The target was a HIRAN domain-containing protein from Micrococcales.

Target sequence: MTTRTRVKGSAYAVSDAERARYGGREHLLIAEPDNEADPSAVAAYGKGHRVGYLSTARAASLAPLLAQLPGDAFRVTGSSTTSSTIVLWVDVPKVEPLRRFVRSSA

Starting nanobody, numbered sequentially along the chain: QVQLQESGGGLVQPGGSLRLSCAASGSDLRYYDTGWYRQPPGKQREWVATILRGGKTLYADSVKGRFAISRDNAKNTVYLQMNDLKPEDTAVYYCNANNPSSNSWGQGTQVTVSS

Modelled complex:
Amino acid sequence: MTTRTRVKGSAYAVSDAERARYGGREHLLIAEPDNEADPSAVAAYGKGHRVGYLSTARAASLAPLLAQLPGDAFRVTGSSTTSSTIVLWVDVPKVEPLRRFVRSSA
Amino acid sequence: QVQLQESGGGLVQPGGSLRLSCAASGSDLRYYDTGWYRQPPGKQREWVATILRGGKTLYADSVKGRFAISRDNAKNTVYLQMNDLKPEDTAVYYCNANNPSSNSWGQGTQVTVSS
């Protein structure tokens, strides 16, 4: 069970050119617990390059659950839409199914 | 704004090693994701390796186990140790440093792997 979520890039020094080059069908989500401005921040990477962040609200709900999973990066399906700018999307797990998965694995 | 200067490129035989350096000025690399990218002849620039602000390292599958990225905070420099080099590793190697506020590229250093 996944939901399609926007990756916010322009506010975080990620250009259209970078989104075009490094965005794609696969992204890594990496939580930033040491981010002083927002310890719940979740960054998205495409081909090793940071392509943006999840919204604050989405990141706050996901980051604690992602931290309980094995590994240090979470792979998700990506897509893009193009009009006057390039918008990147990622398919993230829905919170409730993810919570149940984490609890059953504890 | 951070300014980046790559060095350490050169000609090397297959199986050899090189260490690339990305020296930074104007700001401290500890506050940046720093990565190496390469552009092979006639191809688009592709990602090689990244060291995140917190020290976590990421590698492209094609270099995993052969390349190692590291940061020396005292010298404000990020390194790419390249071992077991192959002709396919021939490219101009670029350094990038970015955080949510800024994004900077170096000018590149040529690596040629040839007998």

All structures and effects described here were predicted computationally, and binding was never measured.

## Candidate 1

Leu52Val/Lys56Ile changed two CDR2 residues of the starting nanobody, the initial reference. Leu52 had packed against target Ile30 and Tyr45, while Lys56 had rested on target Asp72 and formed a salt bridge with it.

The pair was predicted to improve binding and became the reference. Val52 kept only Tyr45, and Ile56 touched both Ile30 and Asp72. Binder Asp33 gained a salt bridge to target Arg50 and binder Leu58 reached Tyr45, although binder Tyr37 lost its contacts. Better nonpolar packing around Ile30 and Tyr45 may have outweighed the lost lysine salt bridge.

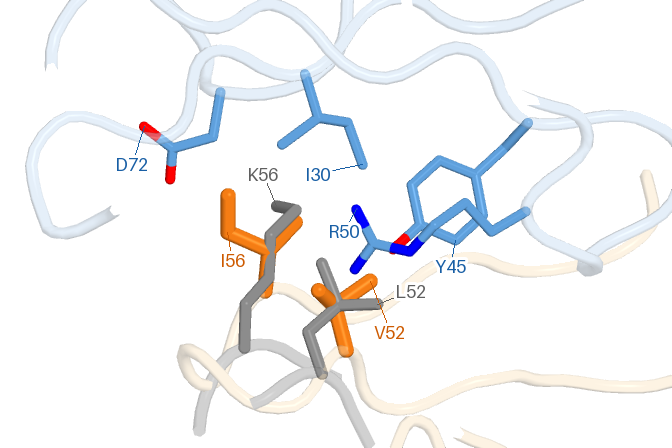
Leu52Val/Lys56Ile near target Ile30, Tyr45, Arg50 and Asp72, with old side chains in gray, new ones in orange and target residues in blue. Dashes in these pictures mark polar contacts in a single prediction; the text follows the consensus of the predictions, so the two can differ.

## Candidate 2

Arg53Asp/Pro100Ile replaced a CDR2 arginine lying near the like charge of target Arg50 and a CDR3 proline that packed on target Tyr12.

The predicted effect was negative. Asp53 formed a salt bridge with Arg50 and Ile100 still met Tyr12, so the contacts did not explain the decline. Losing the proline's restraint on the loop was one possible cause.

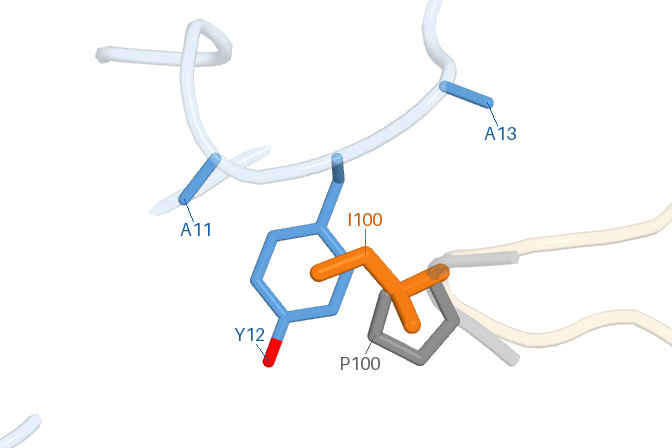
Pro100Ile beside target Ala11, Tyr12 and Ala13.

## Candidate 3

In Asp33Thr/Arg53Tyr, the CDR1 aspartate had packed against and hydrogen-bonded to target Tyr45, besides forming the salt bridge to Arg50. Binder Arg53 had sat near that same target arginine.

This combination was predicted to be highly deleterious. Thr33 kept the Tyr45 contacts but offered Arg50 only a hydrogen bond. The new tyrosine reached target Glu32, Asp34 and Asn35, the nanobody shifted, and its Ile56 left target Ile30. The added contacts apparently could not compensate for the lost charge pair and displaced packing.

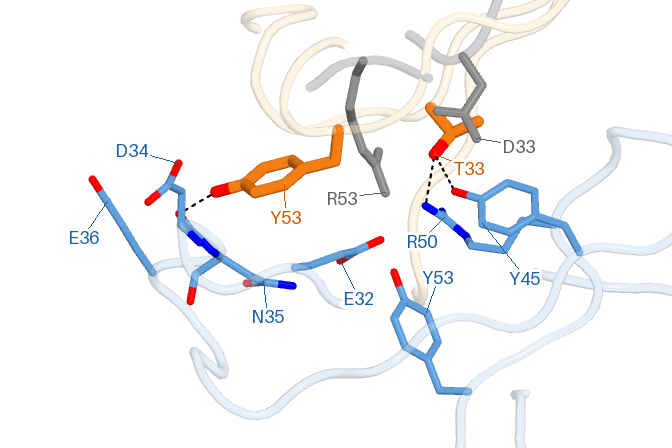
Asp33Thr/Arg53Tyr with target Glu32, Asp34, Asn35, Tyr45 and Arg50.

## Candidate 4

Asp33Tyr/Pro100Thr altered the binder's partner for target Tyr45 and Arg50, together with the proline lying against target Tyr12.

The replacements were predicted to destabilize the complex severely, and no reliable binding arrangement emerged. A bulky, neutral ring could not reproduce the aspartate's salt bridge, and threonine may also have loosened CDR3.

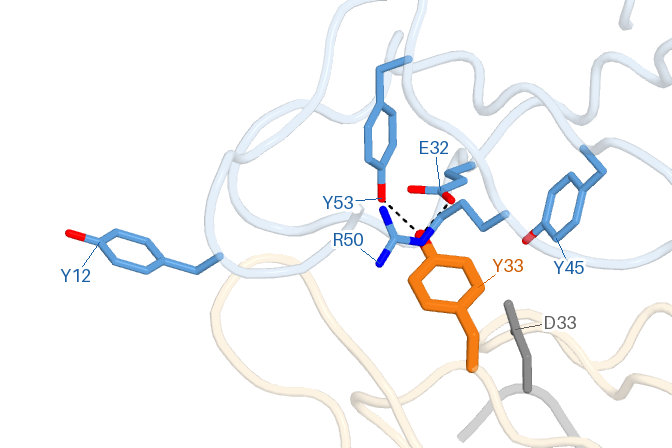
Asp33Tyr among target Tyr12, Tyr45 and Arg50.

## Candidate 5

Asp33Ile/Ile56Phe/Asn96Thr involved all three CDRs. Asp33 had engaged target Tyr45 and Arg50, Ile56 had touched target Ile30 and Asp72, and Asn96 had made no consistent contact.

The predicted effect was strongly negative, with the nanobody's placement left uncertain. Isoleucine could supply neither the hydrogen bond nor the charge of Asp33, a plausible cause, though the other replacements may have contributed.

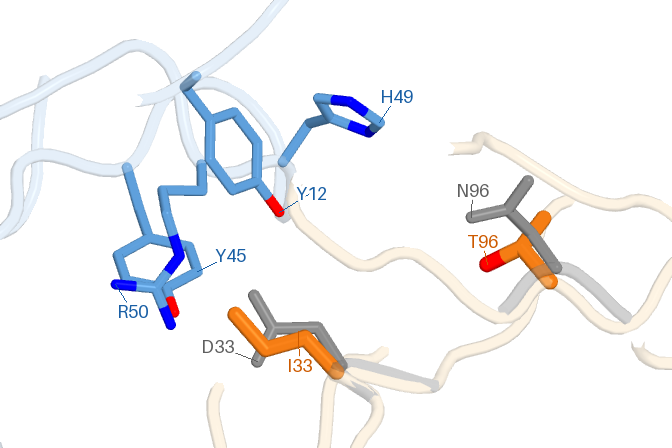
Asp33Ile and Asn96Thr, overlaid on the reference pose, near target Tyr45, His49 and Arg50.

## Candidate 6

Thr34Val/Arg53Lys combined a CDR1 position that had no steady target contact with the CDR2 arginine near target Arg50.

The pair was predicted to be beneficial and was adopted as the reference. Val34 remained out of contact and Lys53 still lay near Arg50, while framework Tyr37 regained its packing on target Tyr22. The direct contacts did not account for the gain, which may have come from a small adjustment of the loops.

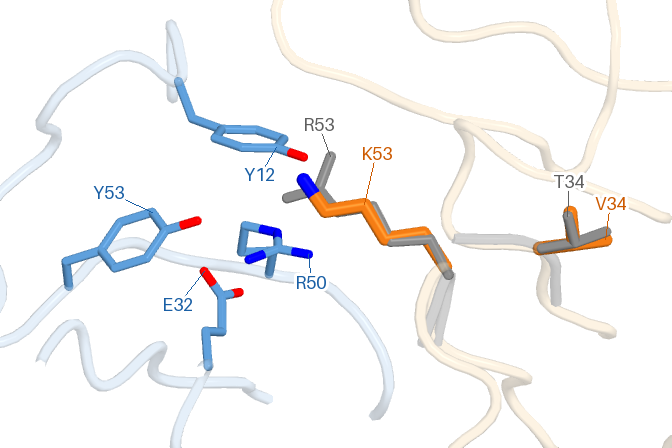
Arg53Lys and Thr34Val, shown with target Tyr12, Glu32, Arg50 and Tyr53.

## Candidate 7

Leu58Gly/Asn99Leu removed a CDR2 side chain that packed on target Leu28, Ile30 and Tyr45, and replaced a CDR3 residue that only grazed target Tyr12.

The candidate was predicted to impair binding greatly and could not be placed with confidence. Glycine would leave that hydrophobic patch uncovered, making position 58 the likelier source of the loss.

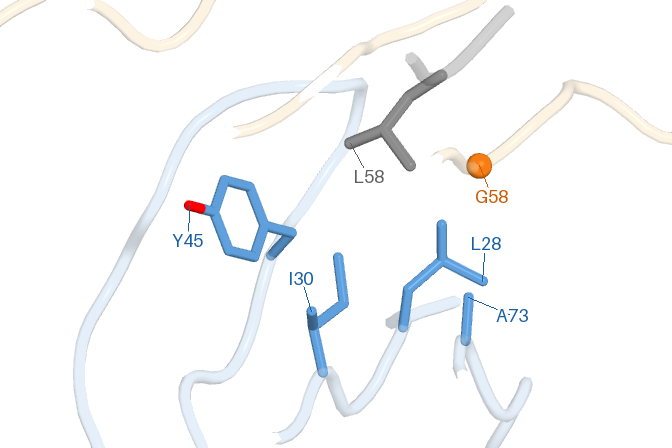
Leu58Gly at target Leu28, Ile30, Tyr45 and Ala73.

## Candidate 8

Leu58Asp/Asn103Trp changed the same leucine on the hydrophobic patch, along with a CDR3 asparagine hydrogen-bonded to target Glu18.

These replacements were predicted to be very damaging. Asp58 kept Leu28 but lost Ile30 and Tyr45. It formed a salt bridge with target Arg75, while binder Asp61 lost its own. Trp103 packed on target His49 and gave up the bond to Glu18. In effect, one salt bridge had been exchanged for another, probably at the cost of nonpolar packing.

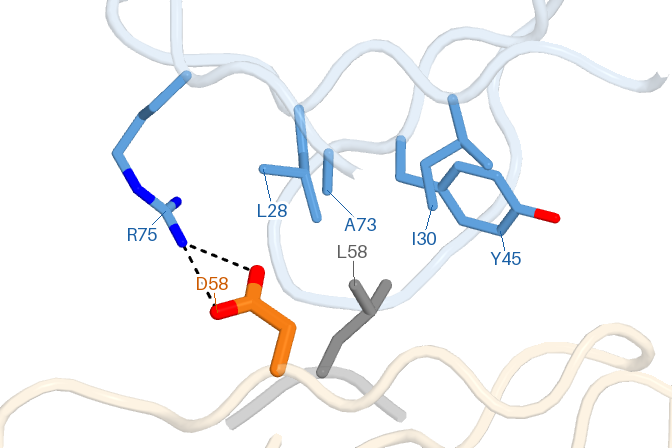
Leu58Asp with target Leu28, Ile30, Tyr45 and Arg75.

## Candidate 9

Asp28Pro/Thr57Leu/Asn99Met affected the margins of the interface. Binder Asp28 and Thr57 had no persistent target contacts, and Asn99 brushed target Tyr12.

The set was predicted to be neutral and was not carried forward. Pro28 and Leu57 made no steady contact, and Met99 touched Tyr12 only lightly. Binder Pro100 gained packing on target Ala11 while binder Thr50 lost packing on target Gly48, small changes that may have canceled.

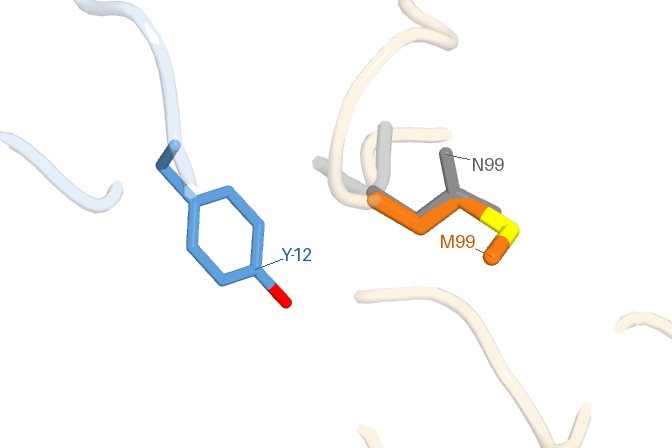
Asn99Met next to target Tyr12.

## Candidate 10

Asp33Phe/Pro100Ser replaced the aspartate bound to target Tyr45 and Arg50 and the proline packed on target Tyr12.

A large destabilization of the complex was predicted, with no dependable pose. Like tyrosine before it, phenylalanine put an uncharged ring where a small acid had fitted. Serine probably offered less rigidity and packing surface than proline.

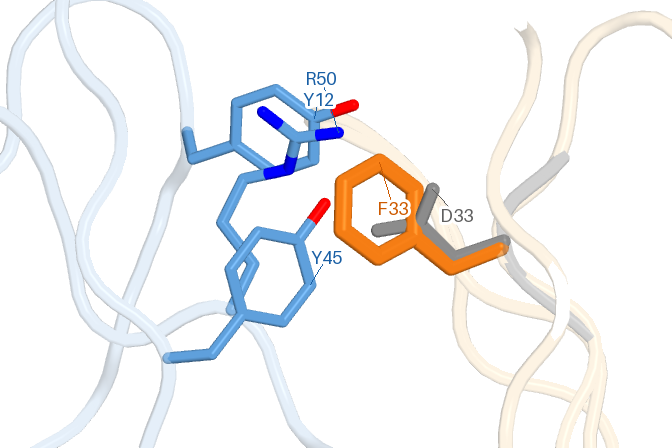
Asp33Phe, superimposed on the reference pose, with target Tyr12, Tyr45 and Arg50.

## Candidate 11

Asp33Pro/Pro100Ile/Asn103Gln changed three contacting residues: Asp33 at target Tyr45 and Arg50, Pro100 at target Tyr12, and Asn103 at target Glu18.

The predicted effect was sharply negative. Pro33 packed on Tyr45 and Arg50 without polar bonds, and Ile100 left Tyr12 for glancing contacts nearby. Gln103 kept the Glu18 hydrogen bond and added one to the backbone of target Ala13. The nanobody moved and its Ile56 lost target Ile30, suggesting that packing alone at position 33 did not hold it in place.

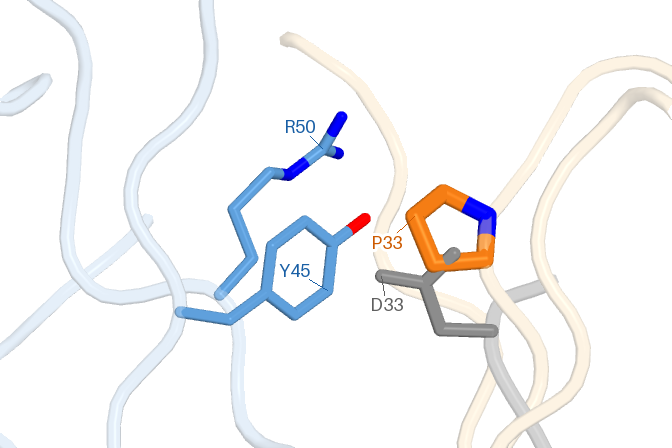
Asp33Pro against target Tyr45 and Arg50.

## Candidate 12

Asp28Pro/Gly54Ser/Asn99Met altered two binder residues without steady target contacts, Asp28 in CDR1 and Gly54 in CDR2, plus the asparagine that skimmed target Tyr12.

The combination was predicted to be advantageous and became the reference. Pro28 and Ser54 stayed out of contact and Met99 remained marginal, but binder Asn98 now packed on Tyr12 and binder Pro100 on target Ala11. The benefit was probably indirect, through better seating of CDR3. Since candidate 9 shared two of these replacements, either Ser54 helped here or Leu57 had masked a gain there.

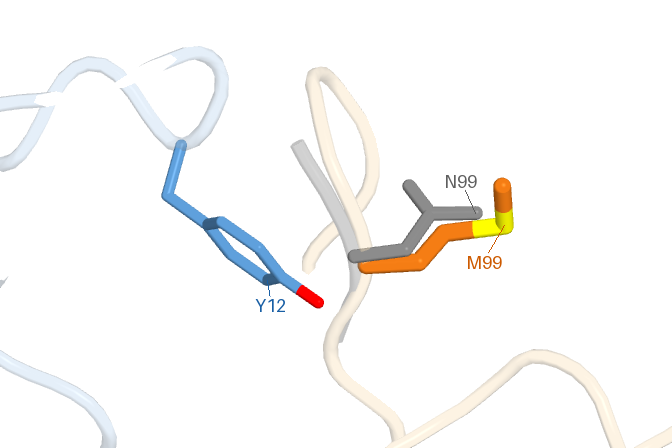
Asn99Met alongside target Tyr12.

## Candidate 13

Ile56Ser/Leu58Gly shortened two CDR2 side chains. Ile56 had covered target Ile30 and Asp72, and Leu58 had covered target Leu28, Ile30 and Tyr45.

The pair was predicted to be severely deleterious, and no convincing complex formed in the model. Both side chains covering Ile30 were gone, which likely stripped away much of the hydrophobic interface.

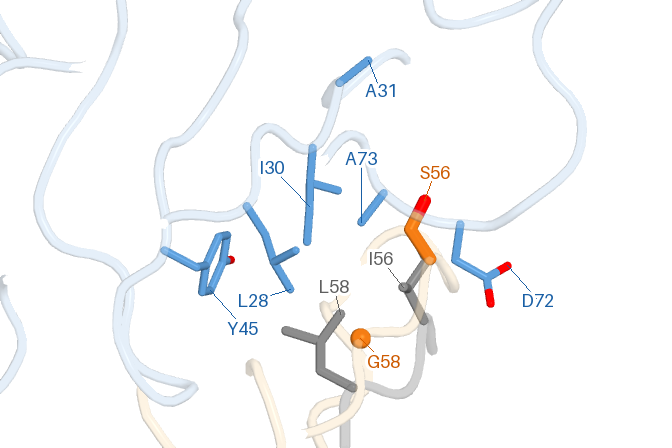
Ile56Ser/Leu58Gly near target Leu28, Ile30, Tyr45 and Asp72.

## Candidate 14

Thr50Met/Leu58Tyr enlarged two CDR2 residues. Binder Thr50 had hydrogen-bonded to the backbone of target Gly48, and Leu58 had occupied the Leu28, Ile30 and Tyr45 patch.

Binding was predicted to be heavily impaired, and the pose was unresolved. Methionine lacked the hydroxyl for the backbone bond, and either larger side chain may have crowded the target surface.

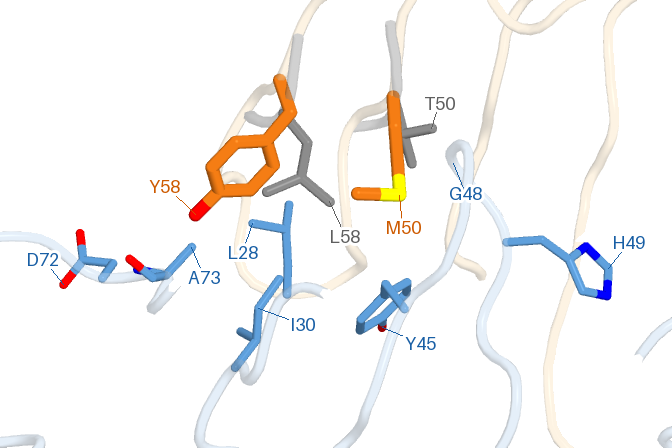
Thr50Met/Leu58Tyr with target Leu28, Ile30, Tyr45 and Gly48.

## Candidate 15

Asp33Glu/Asn96Gly lengthened the acid that engaged target Tyr45 and Arg50 and removed a CDR3 side chain in faint contact with target His49.

The candidate was predicted to be markedly damaging. Glu33 retained the packing, hydrogen bond and salt bridge, while Gly96 made no steady contact. Elsewhere, binder Tyr37, Asn98 and Pro100 lost packing on target Tyr22, Tyr12 and Ala11, respectively. The longer acid may have displaced the nanobody slightly, or glycine may have made CDR3 too flexible.

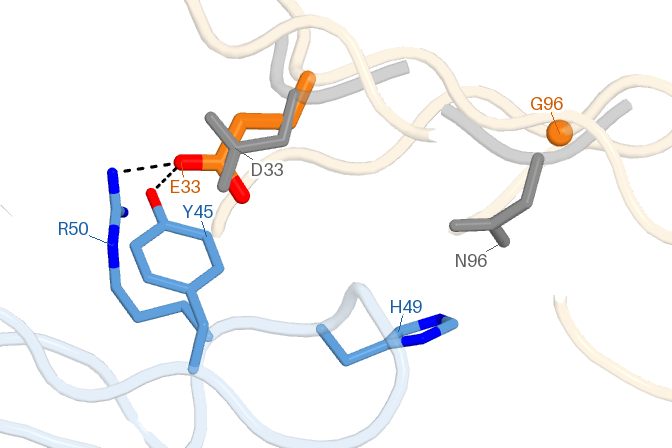
Asp33Glu/Asn96Gly beside target Tyr45, His49 and Arg50.

## Candidate 16

Val52Leu/Ser101Lys/Ser102Gly restored the original leucine where valine had packed on target Tyr45, and changed two CDR3 serines. Ser101 had lightly touched target Ala11, and Ser102 had no stable contact.

The replacements were predicted to destabilize the complex. Leu52 reached target Ile30 as well as Tyr45, but binder Ile56 lost Ile30, suggesting that the two competed for space. Lys101 and Gly102 made no steady contacts, and binder Asn98 and Pro100 lost Tyr12 and Ala11, so the CDR3 changes could equally have been responsible.

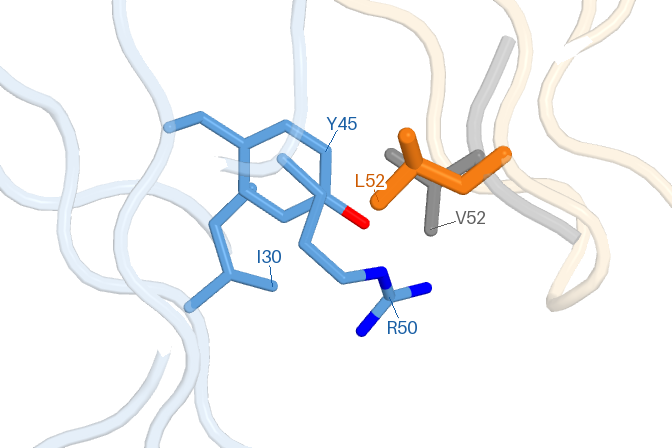
Val52Leu with target Ile30, Tyr45 and Arg50.

## Candidate 17

Thr50Tyr/Ile56Trp/Leu58Phe introduced three aromatic residues into CDR2. Thr50 had bonded to the target Gly48 backbone, Ile56 had packed on target Ile30 and Asp72, and Leu58 on target Leu28, Ile30 and Tyr45.

The predicted effect was profoundly negative, with no trustworthy placement on the target. The rings probably needed more room than this surface allowed.

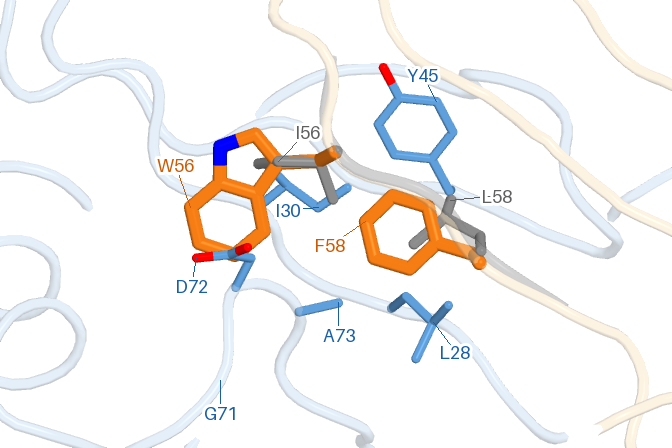
Ile56Trp and Leu58Phe, laid onto the reference pose, near target Leu28, Ile30, Tyr45 and Asp72.

## Final design and target preferences

Candidate 12 was the best overall, with a confidently modelled interface and a large predicted improvement over the start. It carried Asp28Pro/Thr34Val/Leu52Val/Arg53Lys/Gly54Ser/Lys56Ile/Asn99Met.

Final sequence: QVQLQESGGGLVQPGGSLRLSCAASGSPLRYYDVGWYRQPPGKQREWVATIVKSGITLYADSVKGRFAISRDNAKNTVYLQMNDLKPEDTAVYYCNANMPSSNSWGQGTQVTVSS

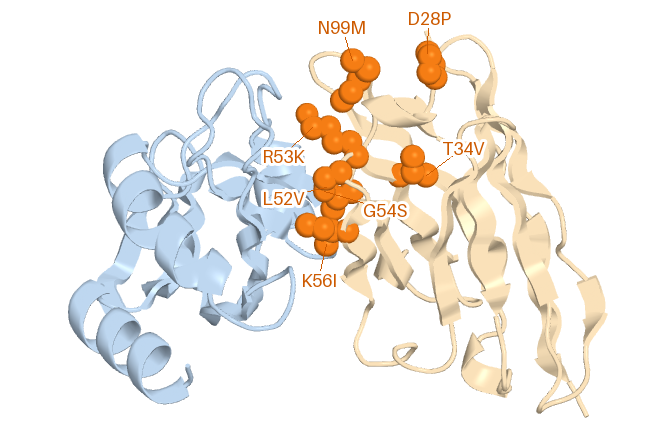
The final complex, with the target in pale blue, the binder in pale orange and side chains that differ from the start as orange spheres.

Because replacements always came in groups, individual preferences remained inferences. The predictions favored a short acid at binder position 33, bonded to target Tyr45 and Arg50. They also favored compact aliphatic side chains, Val52, Ile56 and Leu58, over the target's Leu28, Ile30 and Tyr45 patch. Every candidate that replaced Asp33 or Leu58 fared far worse, even when glutamate preserved the charge at 33.

Around this core, the favored design kept a small hydroxyl residue, Thr50, for the target Gly48 backbone, with Asn98 and a rigid Pro100 against target Tyr12. Binder Lys53 hydrogen-bonded to Tyr12 despite lying near target Arg50. From the framework, Tyr37 packed on target Tyr22, Trp47 on target Lys47 and Gly48, and Asp61 paired with target Arg75.

The predictions argued against replacing Asp33 or Pro100, placing bulky residues at 50, 56 or 58, and putting glycine or an acid at 58. They favored preserving this close fit over adding salt bridges at its expense.